Side-chain swaps in a minibinder against 7-alpha-hydroxysteroid dehydrogenase

The starting design is a 63-residue minibinder that lays a strand and a helix against 7-alpha-hydroxysteroid dehydrogenase from Bacteroidota, or what may be one domain of it. All structures and outcomes here come from computer prediction, with nothing measured at the bench.

Target sequence: MEESGYGSIVNITSMSSVDKEAAMSIYSSSKAALNHMAANLAYDFGPMGVRVNCVGTGATRTAALASVLTPEMEERMLRHTPLQRLGEVDDVARAVLFLASPAASWISGQVIFVNGGGRQTLD

Starting design: SSDGKLVVEIRMFDLNPDKKEPSEDVKEGWEAIYRYIVDFYGKDYEVTGEQKDNELIVRVYEK

Backbone model:
Amino acid sequence: MEESGYGSIVNITSMSSVDKEAAMSIYSSSKAALNHMAANLAYDFGPMGVRVNCVGTGATRTAALASVLTPEMEERMLRHTPLQRLGEVDDVARAVLFLASPAASWISGQVIFVNGGGRQTLD
Amino acid sequence: SSDGKLVVEIRMFDLNPDKKEPSEDVKEGWEAIYRYIVDFYGKDYEVTGEQKDNELIVRVYEK
């Protein structure tokens, strides 16, 4: 990996945290598309020694979200988040760096949802 | 510069198919992730970012 030119490709998929609950069916359908994309890209790039993985995000506290966040809205988001807090950018960035690193050397073609255990399937 | 050896490529997409640009909270998250990556890799690497449409591409080059 280190000396091959292409080492790791990590695809991060995002959806507005404000709109995420209302668009859960779109997000769930997008999971199937992400699985297909990750598998296809990993297949295409694998012979070159390049790993490909995707990261899906959960409800993440950005400044934009914080500016409109109400207690009721936060309660609804946390109802679906087993770890009982909103995600932070650091949570996502650390997962991305892990997938990019040699610690993940046998991980390719995967979709990892960094969402505090949030729901990823149809309700 | 981008003359070094490319070792990591990170691509960020907005899943909302109805938008040609990322929403503000998505864009802020991407830029915060970008800065975290820059800080993590430090001076031994060059980190570049390119935004096109609803995608941000971050490349890490070994100096």

The binder's first strand pairs with a target strand, V7, E9, R11 and F13 making backbone hydrogen bonds along target S8 to S14. Its helix runs from D25, near target S16, to Y41, against target L97. Each mutant is compared with the parent sequence, the best design up to that point.

The first mutant is E9K+A32R+F40L. Binder E9 pairs with target S8 and V10, while A32 rests on target V89 and F40 on target L97. By the model, this mutant is far less likely to bind. It has no reliable placement on the target, so contacts cannot show which swap is responsible.

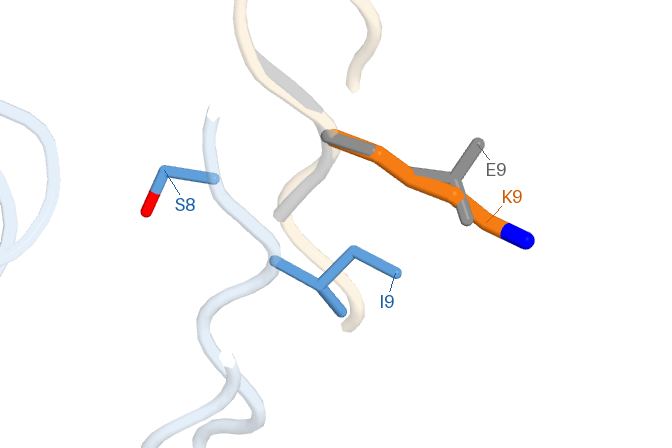
E9K near target S8 and I9, with the mutant laid onto the parent's pose; the old side chain is gray, the new one orange and the target's residues blue. Dashes in these pictures mark polar contacts in a single prediction; some don't hold up in repeat predictions, and the text doesn't count them.

In L15H+G29I+Y36E, the old L15 touches target T13, M15, Y27 and S30, G29 grazes target T62 and V89, and Y36 lies across target D90, A93, R94 and L97. The mutant is predicted to bind more tightly and becomes the parent sequence. I29 now packs against target T60, T62, V89 and V92, plausibly filling space that glycine left empty. H15 keeps the backbone bond to target S14, and E36 sits near the like charge of target D90. No swap can be credited alone.

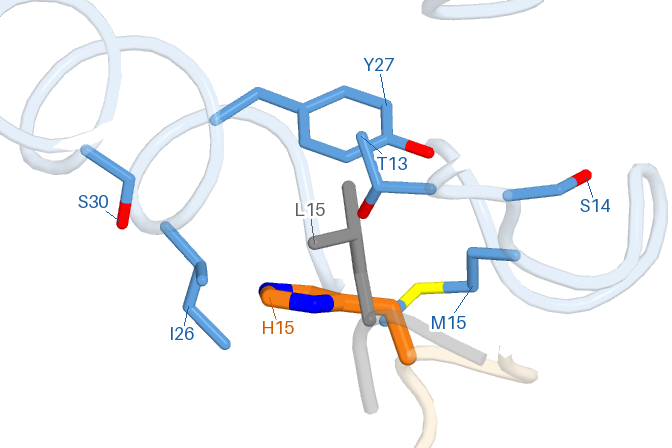
L15H among target T13, S14, M15, I26, Y27 and S30.

K5D+R11I+F40W alters K5, which touches target S4, R11, which pairs with target V10 and I12, and F40 on target L97. Predicted binding is weaker. W40 still meets target L97, but D5 has no lasting contact and I11 packs on target I9 without the backbone bonds. The binder shifts, and the disrupted strand pairing may explain the loss.

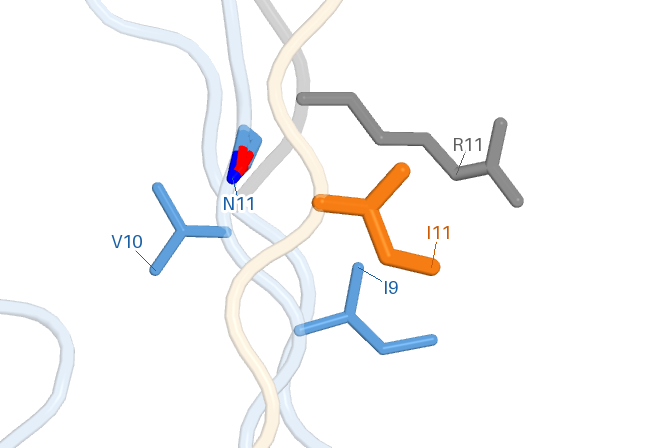
R11I beside target I9, V10 and N11.

I10Y replaces a binder side chain that sits against target I12 and V96. The model makes this mutant much less likely to bind. Tyrosine keeps both contacts and reaches target A100, but binder E36 and I37 leave target L97. The larger ring probably props the helix away from the target.

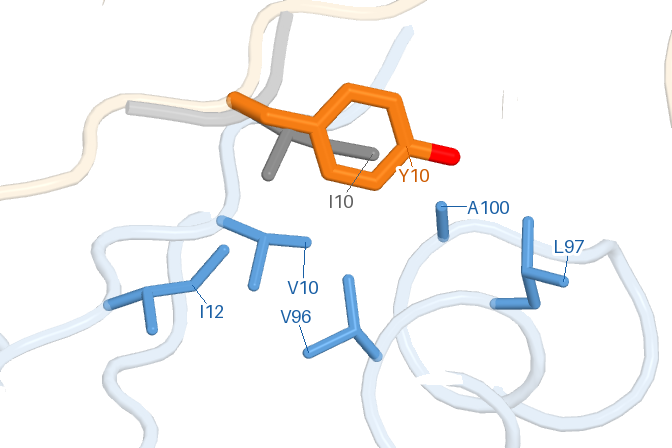
I10Y with target V10, I12, V96, L97 and A100.

E9Q changes a strand residue whose backbone bonds to target S8 and V10. Tighter binding is predicted, and Q9 enters the parent sequence. The backbone bonds are the same as before, so the contacts do not explain the gain. Removing the negative charge may help.

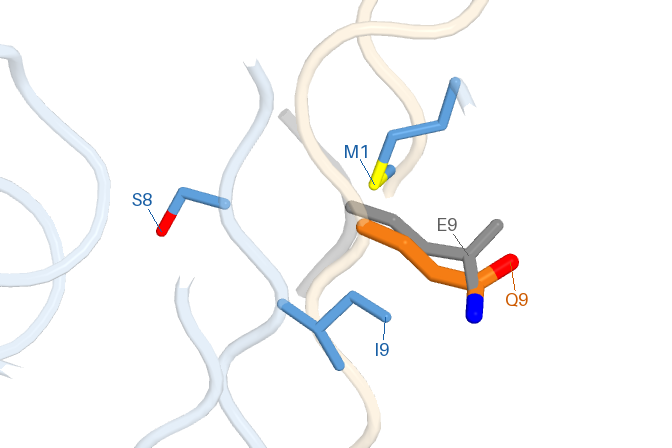
E9Q near target M1, S8 and I9.

I29L reshapes the binder side chain lying on target T60, T62, V89 and V92. Predicted binding is essentially unchanged, and the parent keeps isoleucine. Leucine holds the two valines and gives up the threonines, suggesting that the hydrophobic part of this patch matters more.

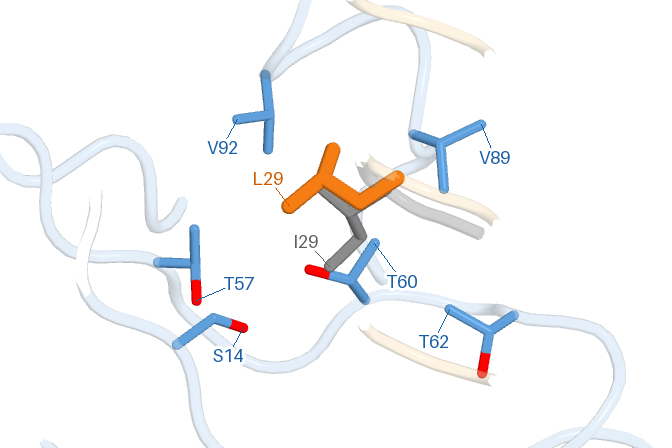
I29L among target S14, T57, T60, T62, V89 and V92.

In V8F+N16H+K19R, V8 and N16 only brush the target, whereas binder K19 forms a salt bridge with target D19. This mutant is predicted to bind far more weakly. F8 reaches target A100, neither H16 nor R19 finds a steady partner, and the shifted binder loses the bond from V7 to target S8. Crowding by the ring and the lost salt bridge are both possible causes.

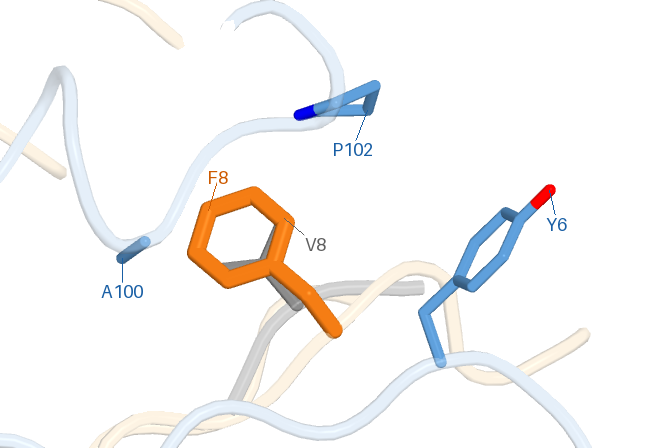
V8F near target Y6, A100 and P102, with the parent laid onto the new pose.

V7L+D25L+V26T changes V7, paired with target S8, D25, hydrogen-bonded to target S16 and S17, and V26, resting on target S14. Binding becomes much less likely, by the model. T26 gains a hydrogen bond to target S14, but L7 loses its strand pairing and the leucine side chain at 25 cannot replace aspartate's bonds. Those losses probably outweigh the gain.

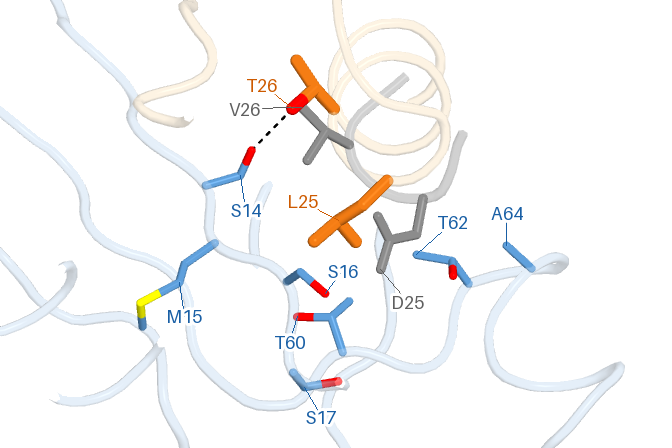
D25L and V26T with target S14, M15, S16, S17, T60, T62 and A64.

V8I+E28D enlarges the lightly engaged V8 and shortens E28, which packs against target T62 and A63 and bonds to the backbone of the latter. The pair is predicted to weaken binding. I8 meets target A100, and D28 trades packing on target A63 for a bond to the backbone of target A64. These contacts offer no clear explanation.

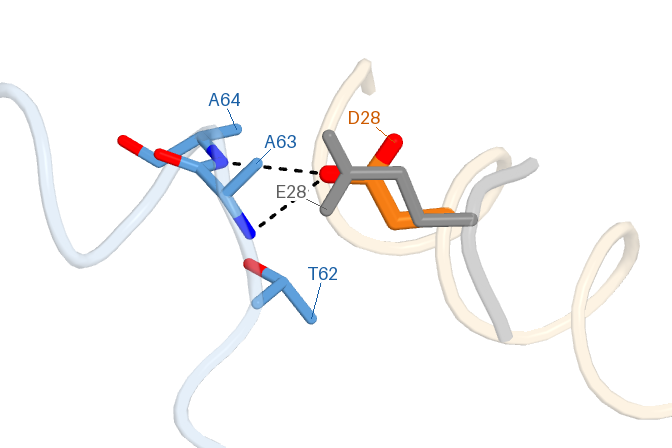
E28D beside target T62, A63 and A64.

I10L+N16Q+V26F involves I10 on target I12 and V96, N16 at the fringe near target M15, and V26 on target S14. The predicted result is much weaker binding. L10 moves off target I12, F26 takes up contact with it, and Q16 holds nothing steadily. Binder V7 and Q9 lose backbone bonds, so the repacking seems to strain the strand pairing.

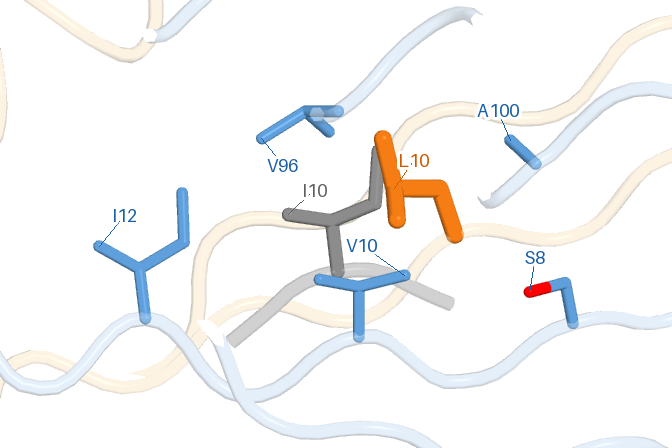
I10L with target S8, V10, I12, V96 and A100.

V8M+R11H+E28D returns to V8 near target A100, R11 paired with target V10 and I12, and E28 on target T62 and A63. The model finds binding far less likely. M8 packs on target A100 and D28 stays engaged, but H11 loses the bond to target I12, and the pose shifts, unpairing binder V7. Every larger residue at position 8 accompanies a loss, perhaps through crowding, though none is tested alone.

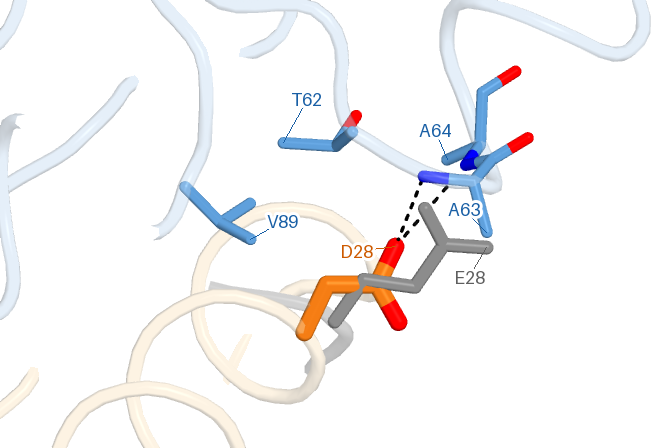
E28D near target T62, A63, A64 and V89.

I33L moves one branch of a helix side chain that rests on target A93 and V96. This mutant is predicted to bind much more weakly. Leucine adds target L97, but the binder shifts and V7 and Q9 lose backbone bonds to the target strand. Isoleucine's shape apparently lets helix and strand seat together.

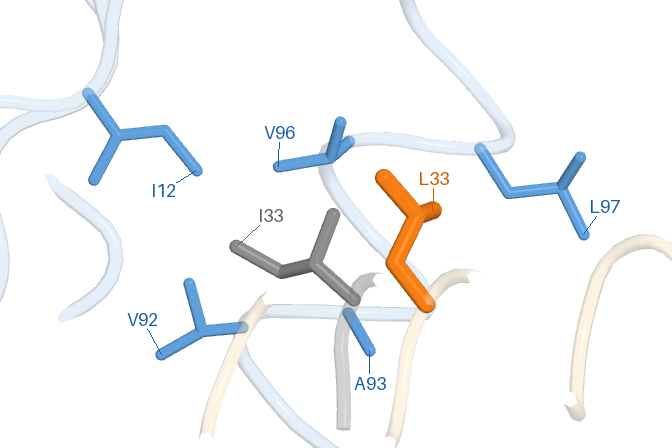
I33L among target I12, V92, A93, V96 and L97.

F13P+H15L alters F13, paired with target I12 and S14, and H15, which contacts target S14, M15 and S30. By the model, binding is about as likely as before, and the parent stands. Proline, lacking an amide hydrogen, gives up the pairing and only skims the target, while L15 packs on target T13 and M15. Either this end of the strand is forgiving or the swaps offset each other.

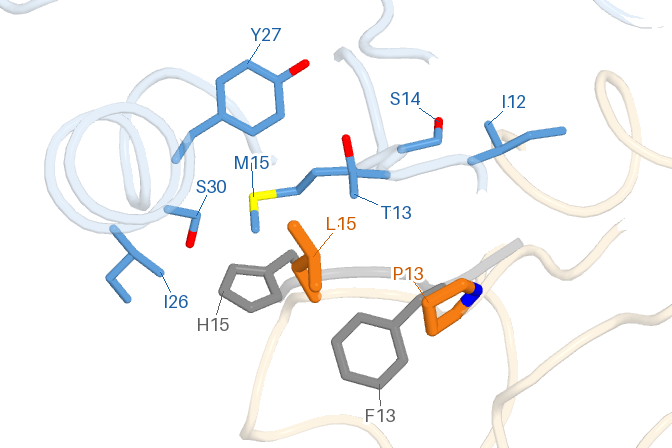
H15L and F13P with target I12, T13, S14, M15, I26, Y27 and S30.

Y41D replaces a tyrosine that, in the parent, lightly touches target L97, A100, S101 and P102. Predicted binding falls sharply. D41 makes no stable contact, and farther away binder I10 leaves target V96 and D25 leaves target S16. The local contacts hardly explain so large an effect; the ring may support the binder's own fold.

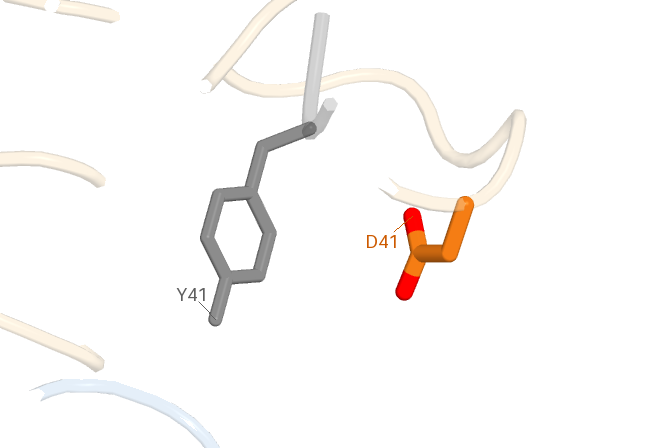
Y41D, with the parent laid onto the new pose and no target residue close enough to draw.

In N16R+E28Q+E62A, N16 grazes target M15, E28 lies on target T62 and A63, and E62 hydrogen-bonds to target Y6. The mutant is less likely to bind, according to the model. R16 packs on target M15 and Q28 reaches target V89, but A62 loses the bond to target Y6. That loss may contribute, as may the overall move toward positive charge.

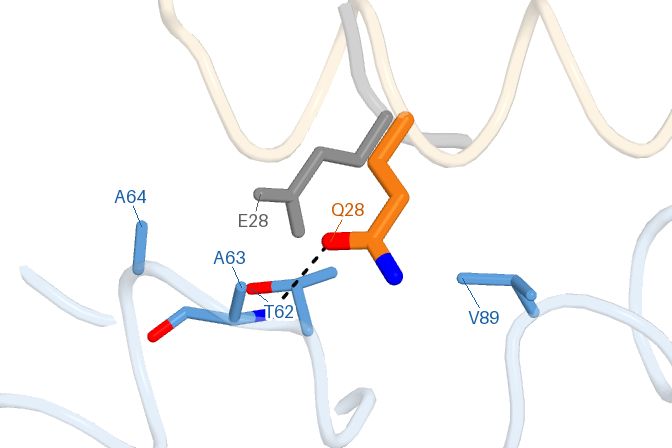
E28Q beside target T62, A63, A64 and V89.

N16T changes only the loop residue skimming target M15 and D19. It makes no real difference to predicted binding and is not kept. Threonine packs on target S16 and bonds to its backbone, but such a bond may gain little over one with water.

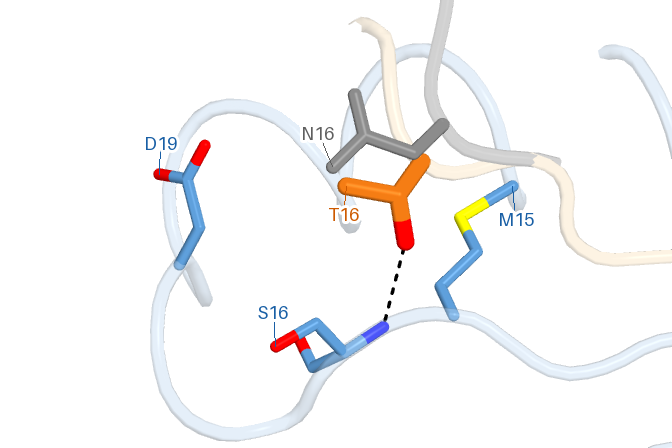
N16T near target M15, S16 and D19.

K5R+H15P replaces K5, against target S4, and H15, which bonds to target S14 and S30 and packs on target M15. The mutant is predicted to bind more tightly, and both swaps are kept. R5 still touches target S4. P15 packs on target M15 and S30 without the hydrogen bonds, while binder M12 and F13 gain packing on target S14 and I12, respectively. Proline may stiffen the loop favorably, although its effect is not separated from arginine's.

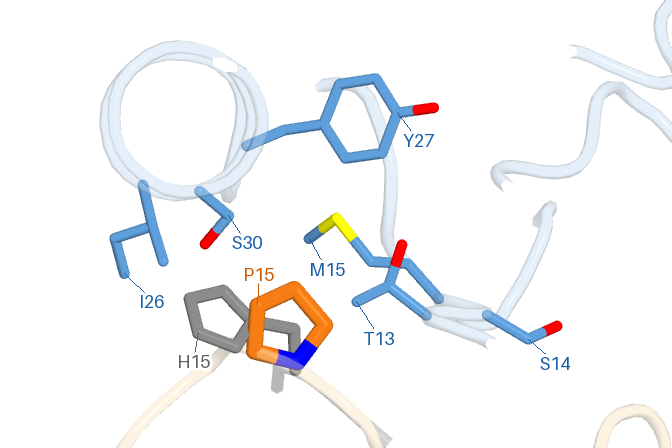
H15P among target T13, S14, M15, I26, Y27 and S30.

The best design overall carries K5R+E9Q+L15P+G29I+Y36E. Its interface is modelled with confidence, and it is predicted to bind far more tightly than the starting design.

Final design: SSDGRLVVQIRMFDPNPDKKEPSEDVKEIWEAIYREIVDFYGKDYEVTGEQKDNELIVRVYEK

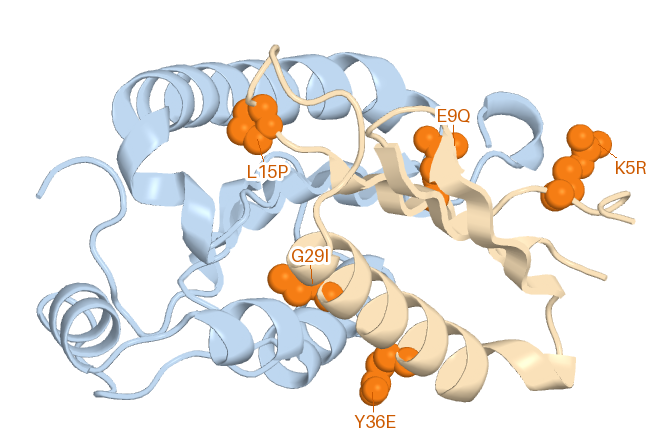
The final complex, with the target pale blue, the binder pale orange and side chains that differ from the start as orange spheres.

The predictions favor a binder whose positions 7, 9 and 11 stay paired with target S8 to I12, with glutamine preferred to glutamate at 9. They favor isoleucine at binder 10 and 33, against target I12, A93 and V96, isoleucine or leucine at 29 over target V92, and tyrosine at 41 near target L97. The best design also keeps D25 bonded to target S16 and S17 and K19 paired with target D19, though neither is tested alone. Binder positions 13, 15 and 16 appear more forgiving. The changes to avoid are a ring at 10, leucine at 33, aspartate at 41, probably extra bulk at 8, and any added contact that comes at the cost of the central strand pairing.